Mutating a minibinder against a VapC family toxin

The starting design is a 67-residue minibinder that lays two helices against its target, a VapC family toxin of a type II toxin-antitoxin system from Acidimicrobiia.

Starting design: SKKEIKKRAKKWKKAIKTMAGFYGDALNEKANGNDDKATQVAIRVFKRALPALKKEYKRIKKELAAA

Target: MLDAWPLVRFAMDEPVYVAVIGELFRGPDRVIVSSINLGEVHYKVARRKGSVSADRMWDDVCNRAQVEAPTLELTRAAARLALTSRIPWADAHAAATAIAHGGVLWSGDAHLTKPGPWKRLDLRKPGMPPRAGGTE

Predicted starting complex, target first:
């Protein structure tokens, strides 16, 4: 399960996340993306690189991952998570999707890497060298 | 341009170091007894991502030499 955080970085050609997501797409694991989070990525990419780049990212993700629109039940689960875990709406959809599939949520977003009822992999940790943007 | 190719080469070299760190940390998680599915997938992905980054870095260096 991928949220918007790594997908934005993939779309911005950050080499670490280009490689990580590329290997996830090529690997044997099912890659699931909520349409709510994909929409968020589209918006962020369009703001920074224009709509053509955002559409290209959208098509690439749709061709290589399982993009899932939320059901009414999933939306209600996301609403409950947003309240109980105190996370933004889009993040709550990512977490609810991960729970529904019994999957691991891959993120570097602080809202999704903190403790919660979803399984998670922190892409800023473990052991990310301090050099990433920090040695200016 | 040549300057942009140099900048891209530096960026990818730094990413190789970062990815080596991710791989080492995932192996440490396994060694500390955290050998669940998430850790296994991370090890597999980072192990493959590292040579993929190195391959792209070599391509960029060839492009720089030709520029």
């Amino acid at each position: 399960m991928l949220d918007a955080w790594p997908l934005v970085r993939f779309a911005m050609d950050e080499p670490v996340y280009v490689a990580v997501i590329g290997e996830l797409f090529r690997g044997p694991d099912r890659v699931i993306v909520s349409s709510i989070n994909l929409g968020e990525v589209h918006y962020k990419v369009a703001r920074r690189k224009g709509s053509v780049s955002a559409d290209r990212m959208w098509d690439d993700v749709c061709n290589r991952a399982q993009v899932e629109a939320p059901t009414l039940e999933l939306t209600r689960a996301a609403a409950r998570l947003a309240l109980t875990s105190r996370i933004p709406w889009a993040d709550a959809h990512a977490a609810a999707t991960a729970i529904a599939h019994g999957g691991v949520l891959w993120s570097g977003d602080a809202h999704l890497t903190k403790p919660g009822p979803w399984k998670r992999l922190d892409l800023r940790k473990p052991g990310m060298p301090p050099r990433a943007g920090g040695t200016e | 341009s040549k300057k942009e190719i140099k900048k891209r080469a530096k960026k990818w070299k730094k990413a190789i170091k970062t990815m080596a760190g991710f791989y080492g940390d995932a192996l440490n998680e396994k060694a500390n007894g955290n050998d669940d599915k998430a850790t296994q997938v991370a090890i597999r992905v980072f192990k493959r991502a590292l040579p993929a980054l190195k391959k792209e870095y070599k391509r960029i260096k060839k492009e720089l030499a030709a520029a």

The binder's first helix runs across target P15, V16 and V20 and reaches the loop from L123 to G127. Its second helix covers target A19, V20, L24 and W106, while binder R44 and R48 form salt bridges with target D29 and E23, respectively. All structures and effects of mutations described here come from computer prediction, not from measurement. Each mutant is made from the best design so far, called the incumbent, and compared with it.

1. Problem: What does W to Y at position 12, in the binder's first helix, do? Solution: It is predicted to boost binding, and the mutant becomes the incumbent. Tyrosine rests against target P15 as tryptophan did, and binder T18 gains a contact with target P126. Aromatic faces pair well with proline rings, so the smaller ring may be all this spot needs, though the contacts do not show clearly why it is preferred.

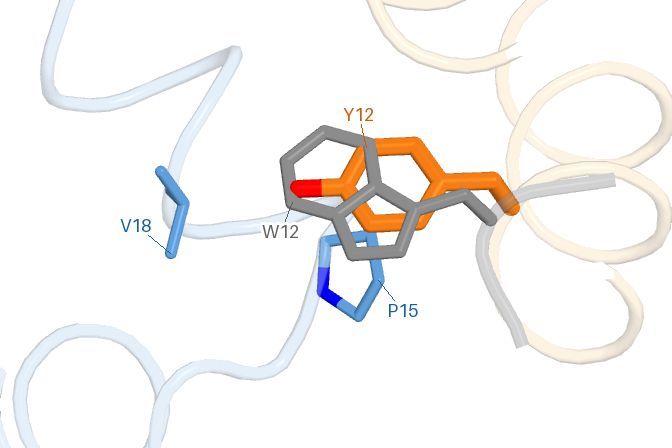
W to Y at position 12, with the old side chain in gray, the new one in orange, and target P15 and V18 in blue. Throughout, dashed lines are the polar contacts of just the one model drawn; the description keeps to bonds found in a majority of the models.

2. Problem: How does A to F at position 52, in the second helix, fare? Solution: Predicted binding is about the same, so the incumbent stays. The alanine only grazes target E23, whereas phenylalanine reaches target A19. There is evidently room for a ring here, but a new contact does not necessarily bring a gain.

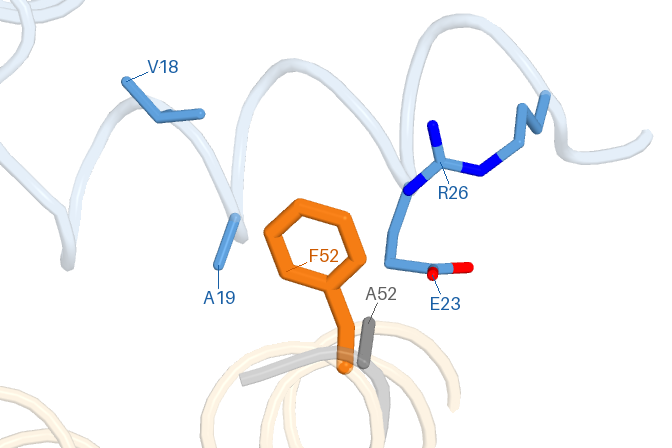
A to F at position 52, with target V18, A19, E23 and R26.

3. Problem: What follows from F to W at position 22, in the first helix? Solution: The mutant is expected to bind about as well as the incumbent and is not kept. Both rings touch target V16, L123 and P126, but tryptophan trades R124 and K125 for Y17 and V20. Binder E29 picks up target P129 while binder T18 loses P126, so the gains and losses may cancel.

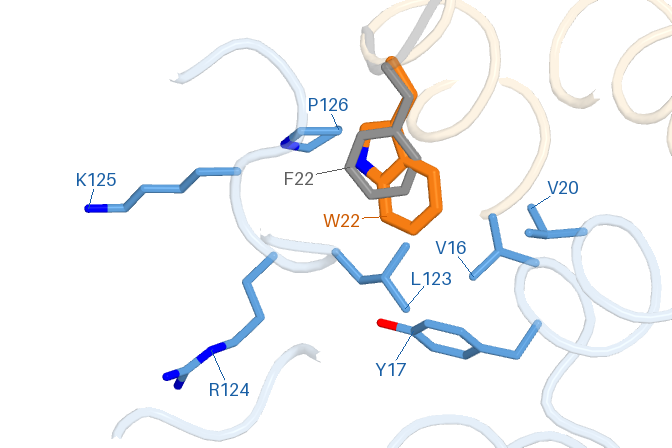
F to W at position 22, among target V16, Y17, V20 and L123 to P126.

4. Problem: What is the effect of A to T at position 49, in the second helix? Solution: It is predicted to weaken binding, and alanine stays. Threonine keeps the contact with target A19 and adds E23, which binder V45 now touches too, but binder M19 loses target V16. A branched, polar side chain may fit poorly this close to the target helix and nudge the neighbouring packing.

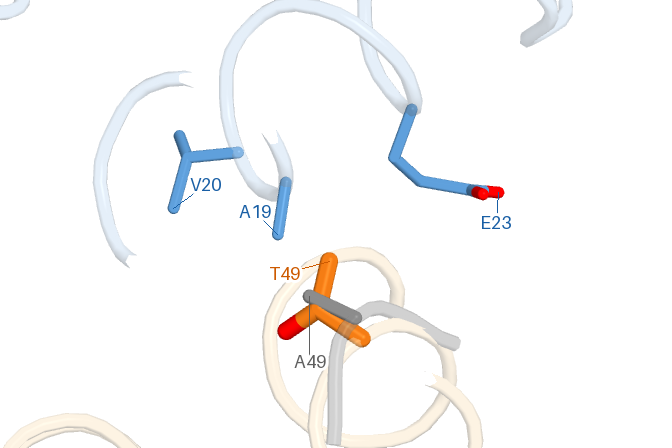
A to T at position 49, facing target A19, V20 and E23.

5. Problem: What happens with L to Y at position 53, further along the second helix? Solution: The mutant is expected to be a much weaker binder and is set aside. Leucine lies against target P15 and A19, but with tyrosine the binder can no longer be placed reliably on the target. Plausibly this small nonpolar patch cannot accommodate a long, rigid ring.

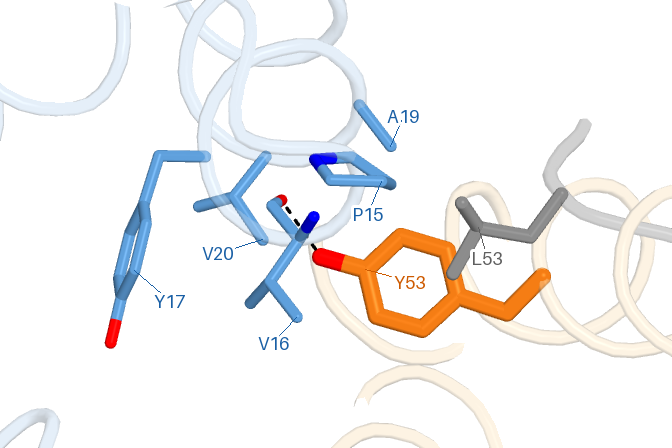
L to Y at position 53, near target P15, V16, A19 and V20.

6. Problem: What comes of pairing A to I at position 38 with R to N at position 48, both in the second helix? Solution: Predicted binding is essentially unchanged, and neither mutation is kept. Isoleucine touches target V104 as alanine did. Asparagine stays against target E23 but has no charge for the salt bridge, and binder T18 and F22 lose target P126 and L123, respectively. The bridge seems dispensable, unless isoleucine is making up for its loss.

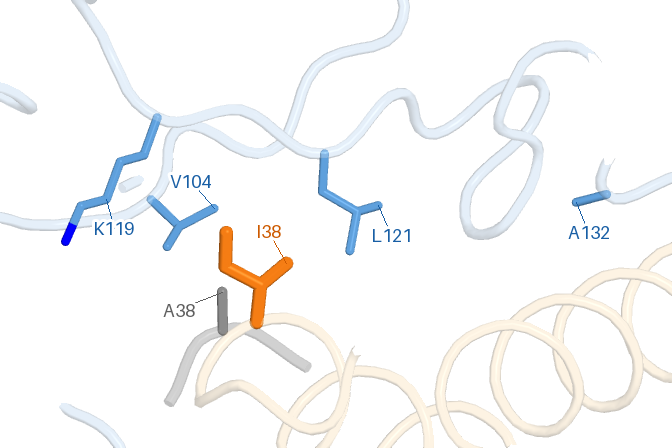
A to I at position 38, with target V104, K119, L121 and A132.

7. Problem: How does the binder respond to A to K at position 15, in the first helix, with R to V at position 48? Solution: The pair is predicted to diminish binding sharply and is dropped. In the incumbent, binder A15 nestles against target P15 and V16, and binder R48 pairs with target E23. The mutant has no dependable placement. Forcing a long, charged lysine into a tight nonpolar spot is a likely cause, but valine also removes a charge and suits helices less well.

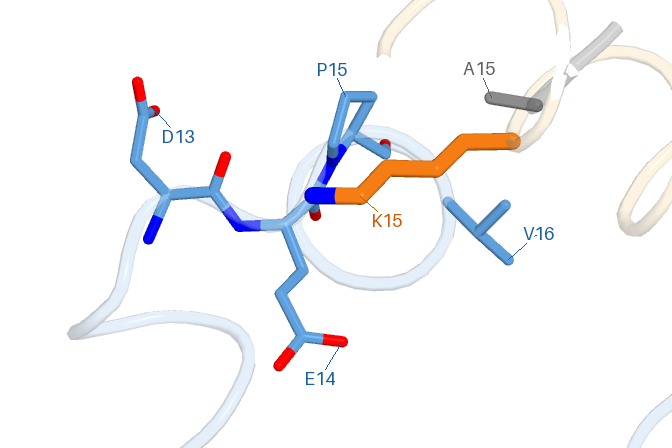
A to K at position 15, overlaid on the earlier design's pose beside target D13, E14, P15 and V16.

8. Problem: What do R to V at position 44 and R to Q at position 48 do together, a turn apart in the second helix? Solution: They are predicted to weaken binding, so both arginines stay. Binder R44 touches target P28 and pairs with D29, whereas valine makes no lasting contact. Glutamine still meets target E23, without a salt bridge. Binder V41 also loses target D29, and binder T18 loses P126. Since mutant 6 tolerates losing the bridge at 48, position 44 is the likelier cause, though it is not tested alone.

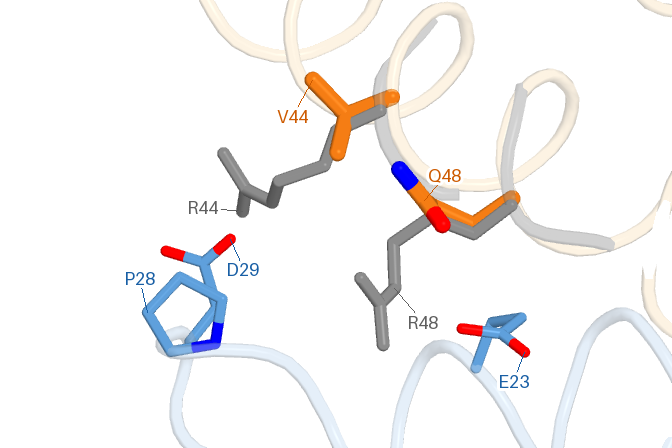
R to V at position 44 and R to Q at position 48, opposite target E23, P28 and D29.

9. Problem: What results from D to N at position 25, in the first helix, with L to F at position 53? Solution: This mutant is expected to be a far weaker binder, and the incumbent stands. Before the change, binder D25 brushes target P126, G127 and M128, and binder L53 sits on target P15 and A19. Afterwards, no trustworthy arrangement emerges. The resemblance to mutant 5 suggests that a ring at 53 is the trouble, although asparagine may contribute.

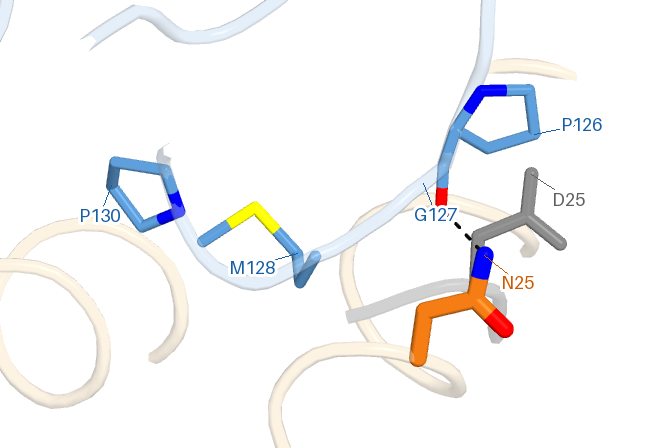
D to N at position 25, beside target P126, G127, M128 and P130.

10. Problem: How does P to Q at position 51, within the second helix, turn out? Solution: It is predicted to strengthen binding and is carried forward. Neither residue keeps a steady hold on the target, yet the interface shifts: binder A49 gains target V20, while binder A15 and A38 lose target V16 and V104, respectively. Proline interrupts a helix's backbone hydrogen bonds, so glutamine may act indirectly by letting this helix lie more regularly.

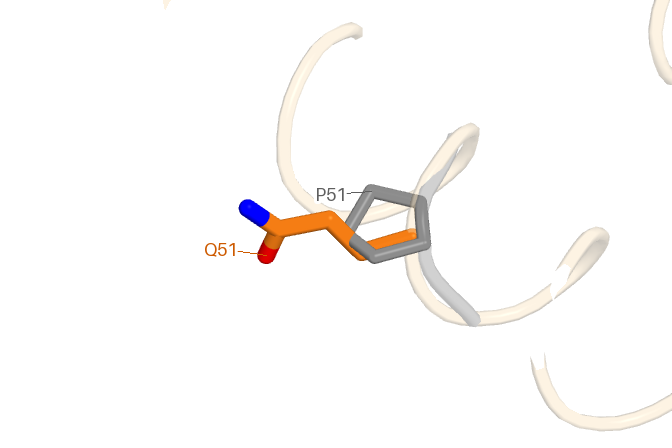
P to Q at position 51, with no target residue near enough to draw.

11. Problem: What does R to K at position 48 change? Solution: Predicted binding holds level, and arginine stays. In this incumbent, binder R48 leans on target E23 without a salt bridge, and lysine does the same. Binder D25 gains a hydrogen bond to the backbone of target G127, to no evident benefit. The two long, positive side chains appear interchangeable here.

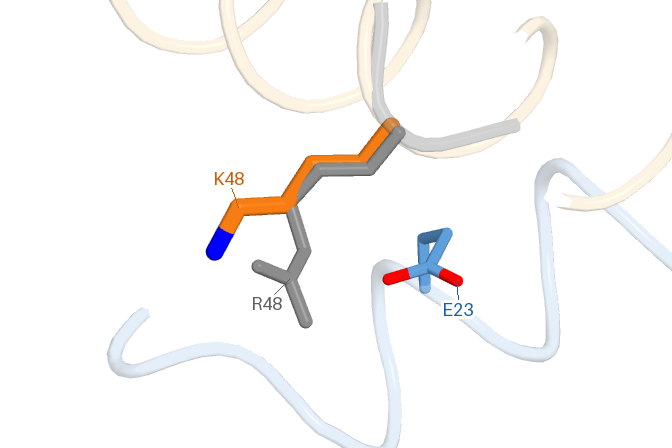
R to K at position 48, next to target E23.

12. Problem: What about T to I at position 18, in the first helix, with K to R at position 55, in the second? Solution: The mutant is expected to be a comparable binder and is not adopted. Isoleucine meets target V16 just as threonine does, and neither residue at 55 engages the target consistently. The more hydrophobic side chain at 18 finds no new partner, which may explain the flat result.

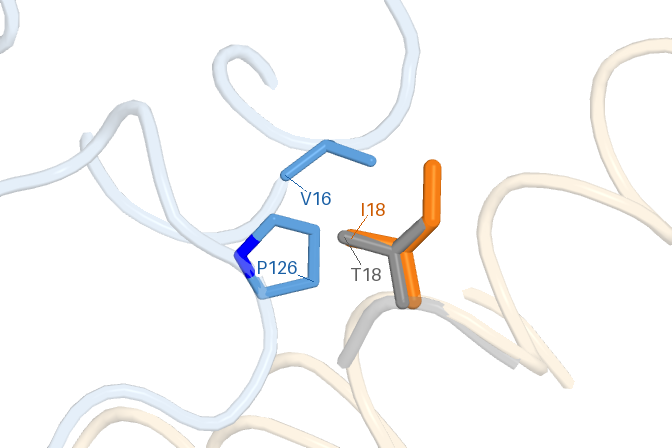
T to I at position 18, with target V16 and P126.

13. Problem: What is the joint effect of M to V at position 19, in the first helix, and A to F at position 52? Solution: The pair is predicted to boost binding, and both mutations enter the incumbent. Methionine touches target V16 and V20, while valine keeps only V16. Phenylalanine again replaces a glancing contact with target E23 by settling on A19. Binder A15 regains target V16, binder D25 hydrogen bonds to the backbone of target G127, and binder K11 leaves target P15. A compact valine may let the first helix seat better. However, the neutral result for F52 alone comes from an earlier incumbent, so neither mutation can take sole credit.

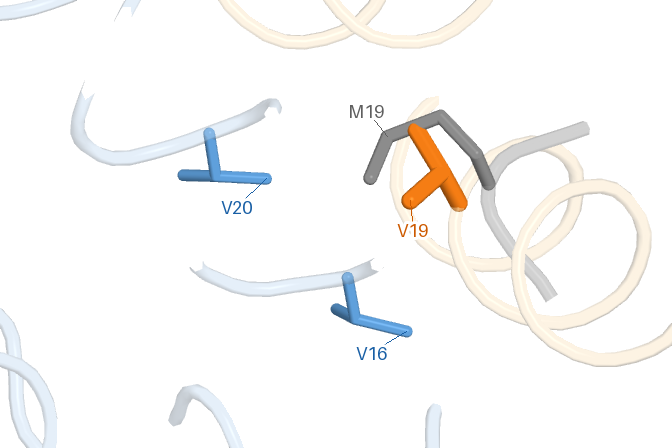
M to V at position 19, facing target V16 and V20.

14. Problem: Where does V to Q at position 19 lead? Solution: It is predicted to diminish binding, so valine remains. Valine sits against target V16, whereas glutamine only skims V16 and V20. Binder A15 loses target V16 and binder D25 loses its hydrogen bond, although binder K11, F22 and V41 gain target P15, V16 and W106, respectively. A polar amide is probably a poor match for these target valines.

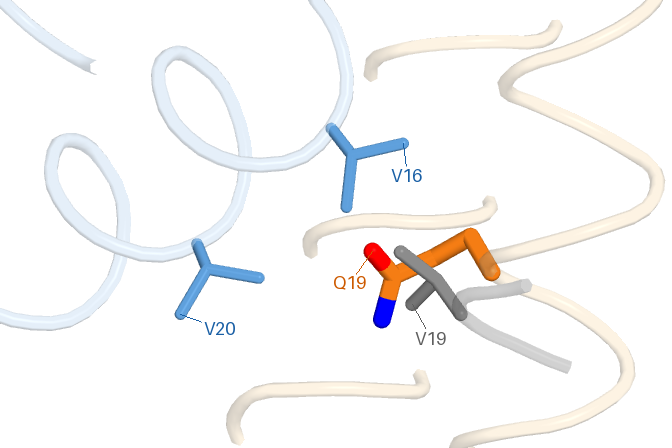
V to Q at position 19, alongside target V16 and V20.

15. Problem: How does A to K at position 49 play out? Solution: It is predicted to weaken binding greatly and is discarded. Alanine fits against target A19 and V20, and with lysine the binder's position becomes uncertain. Taken with the threonine in mutant 4, this suggests a tight nonpolar site that tolerates added bulk and polarity poorly, and a long, charged side chain even less.

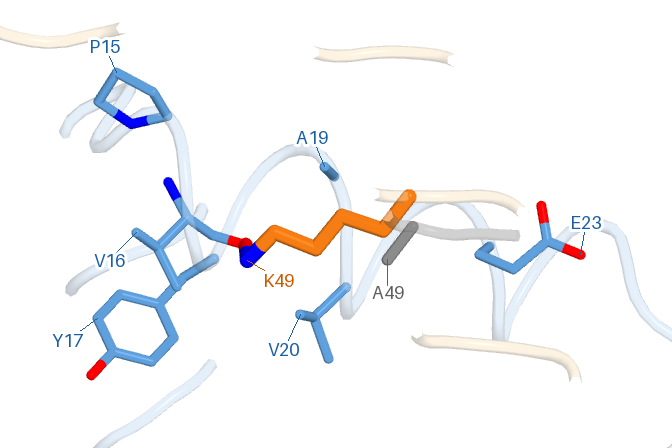
A to K at position 49, near target V16, A19, V20 and E23.

16. Problem: What does D to E at position 25 bring? Solution: Binding is predicted to stay much the same, and aspartate is retained. Aspartate touches target P126 and hydrogen bonds to the backbone of G127. The longer glutamate simply rests against G127, while binder E29 gains target P129. Either that hydrogen bond matters little or the new contacts offset its loss.

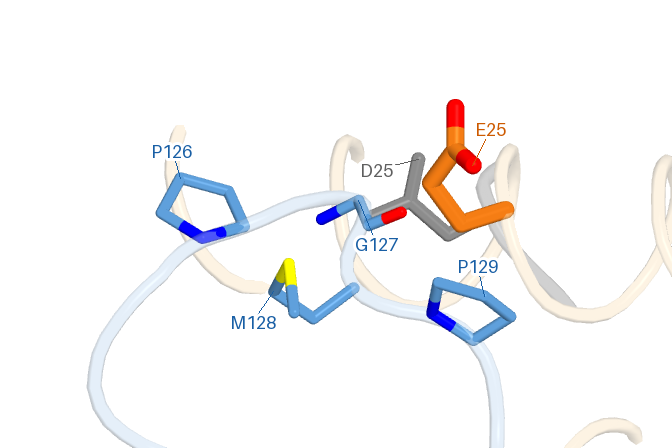
D to E at position 25, along target P126, G127, M128 and P129.

17. Problem: What comes of L to T at position 50, in the second helix? Solution: The mutant is expected to bind about equally well, and the incumbent is unchanged. Neither side chain has a persistent partner on the target, which may be why the swap is tolerated. Binder T18, V19 and A42 gain target P126, V20 and W106, respectively, without a clear advantage.

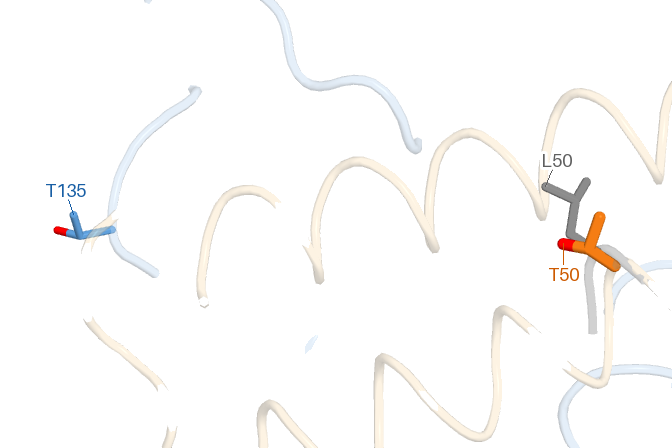
L to T at position 50, with target T135.

The best design overall is mutant 13, which carries W to Y at position 12, M to V at position 19, P to Q at position 51 and A to F at position 52. It is expected to be a much stronger binder than the starting design, and its interface is predicted with confidence.

Final design: SKKEIKKRAKKYKKAIKTVAGFYGDALNEKANGNDDKATQVAIRVFKRALQFLKKEYKRIKKELAAA

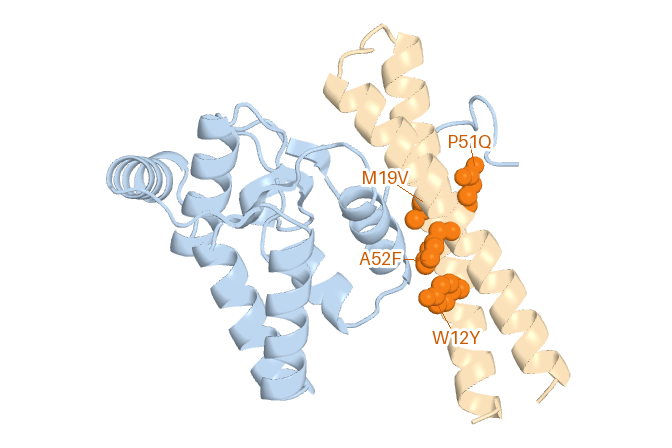
The final complex, with the target in pale blue, the binder in pale orange and the side chains that differ from the start as orange spheres.

The predictions favor a binder that fits closely over the nonpolar face formed by target P15, V16, A19 and V20. On the binder, that means small alanines at 15 and 49, leucine at 53 and tyrosine at 12, with valine at 19 and phenylalanine at 52 favored as a pair. Binder V45 and F46, never mutated here, extend the hydrophobic surface to target W106, and an aromatic residue at 22 meets the target loop around L123 and P126.

At the edges, the predictions favor keeping binder R44 opposite target D29, while accepting arginine or lysine at 48 and aspartate or glutamate at 25. They argue against proline at 51, glutamine at 19, threonine or lysine at 49 and tyrosine at 53. On the less direct evidence of paired mutations, they also argue against phenylalanine at 53, lysine at 15 and removing the arginines at 44 and 48 together.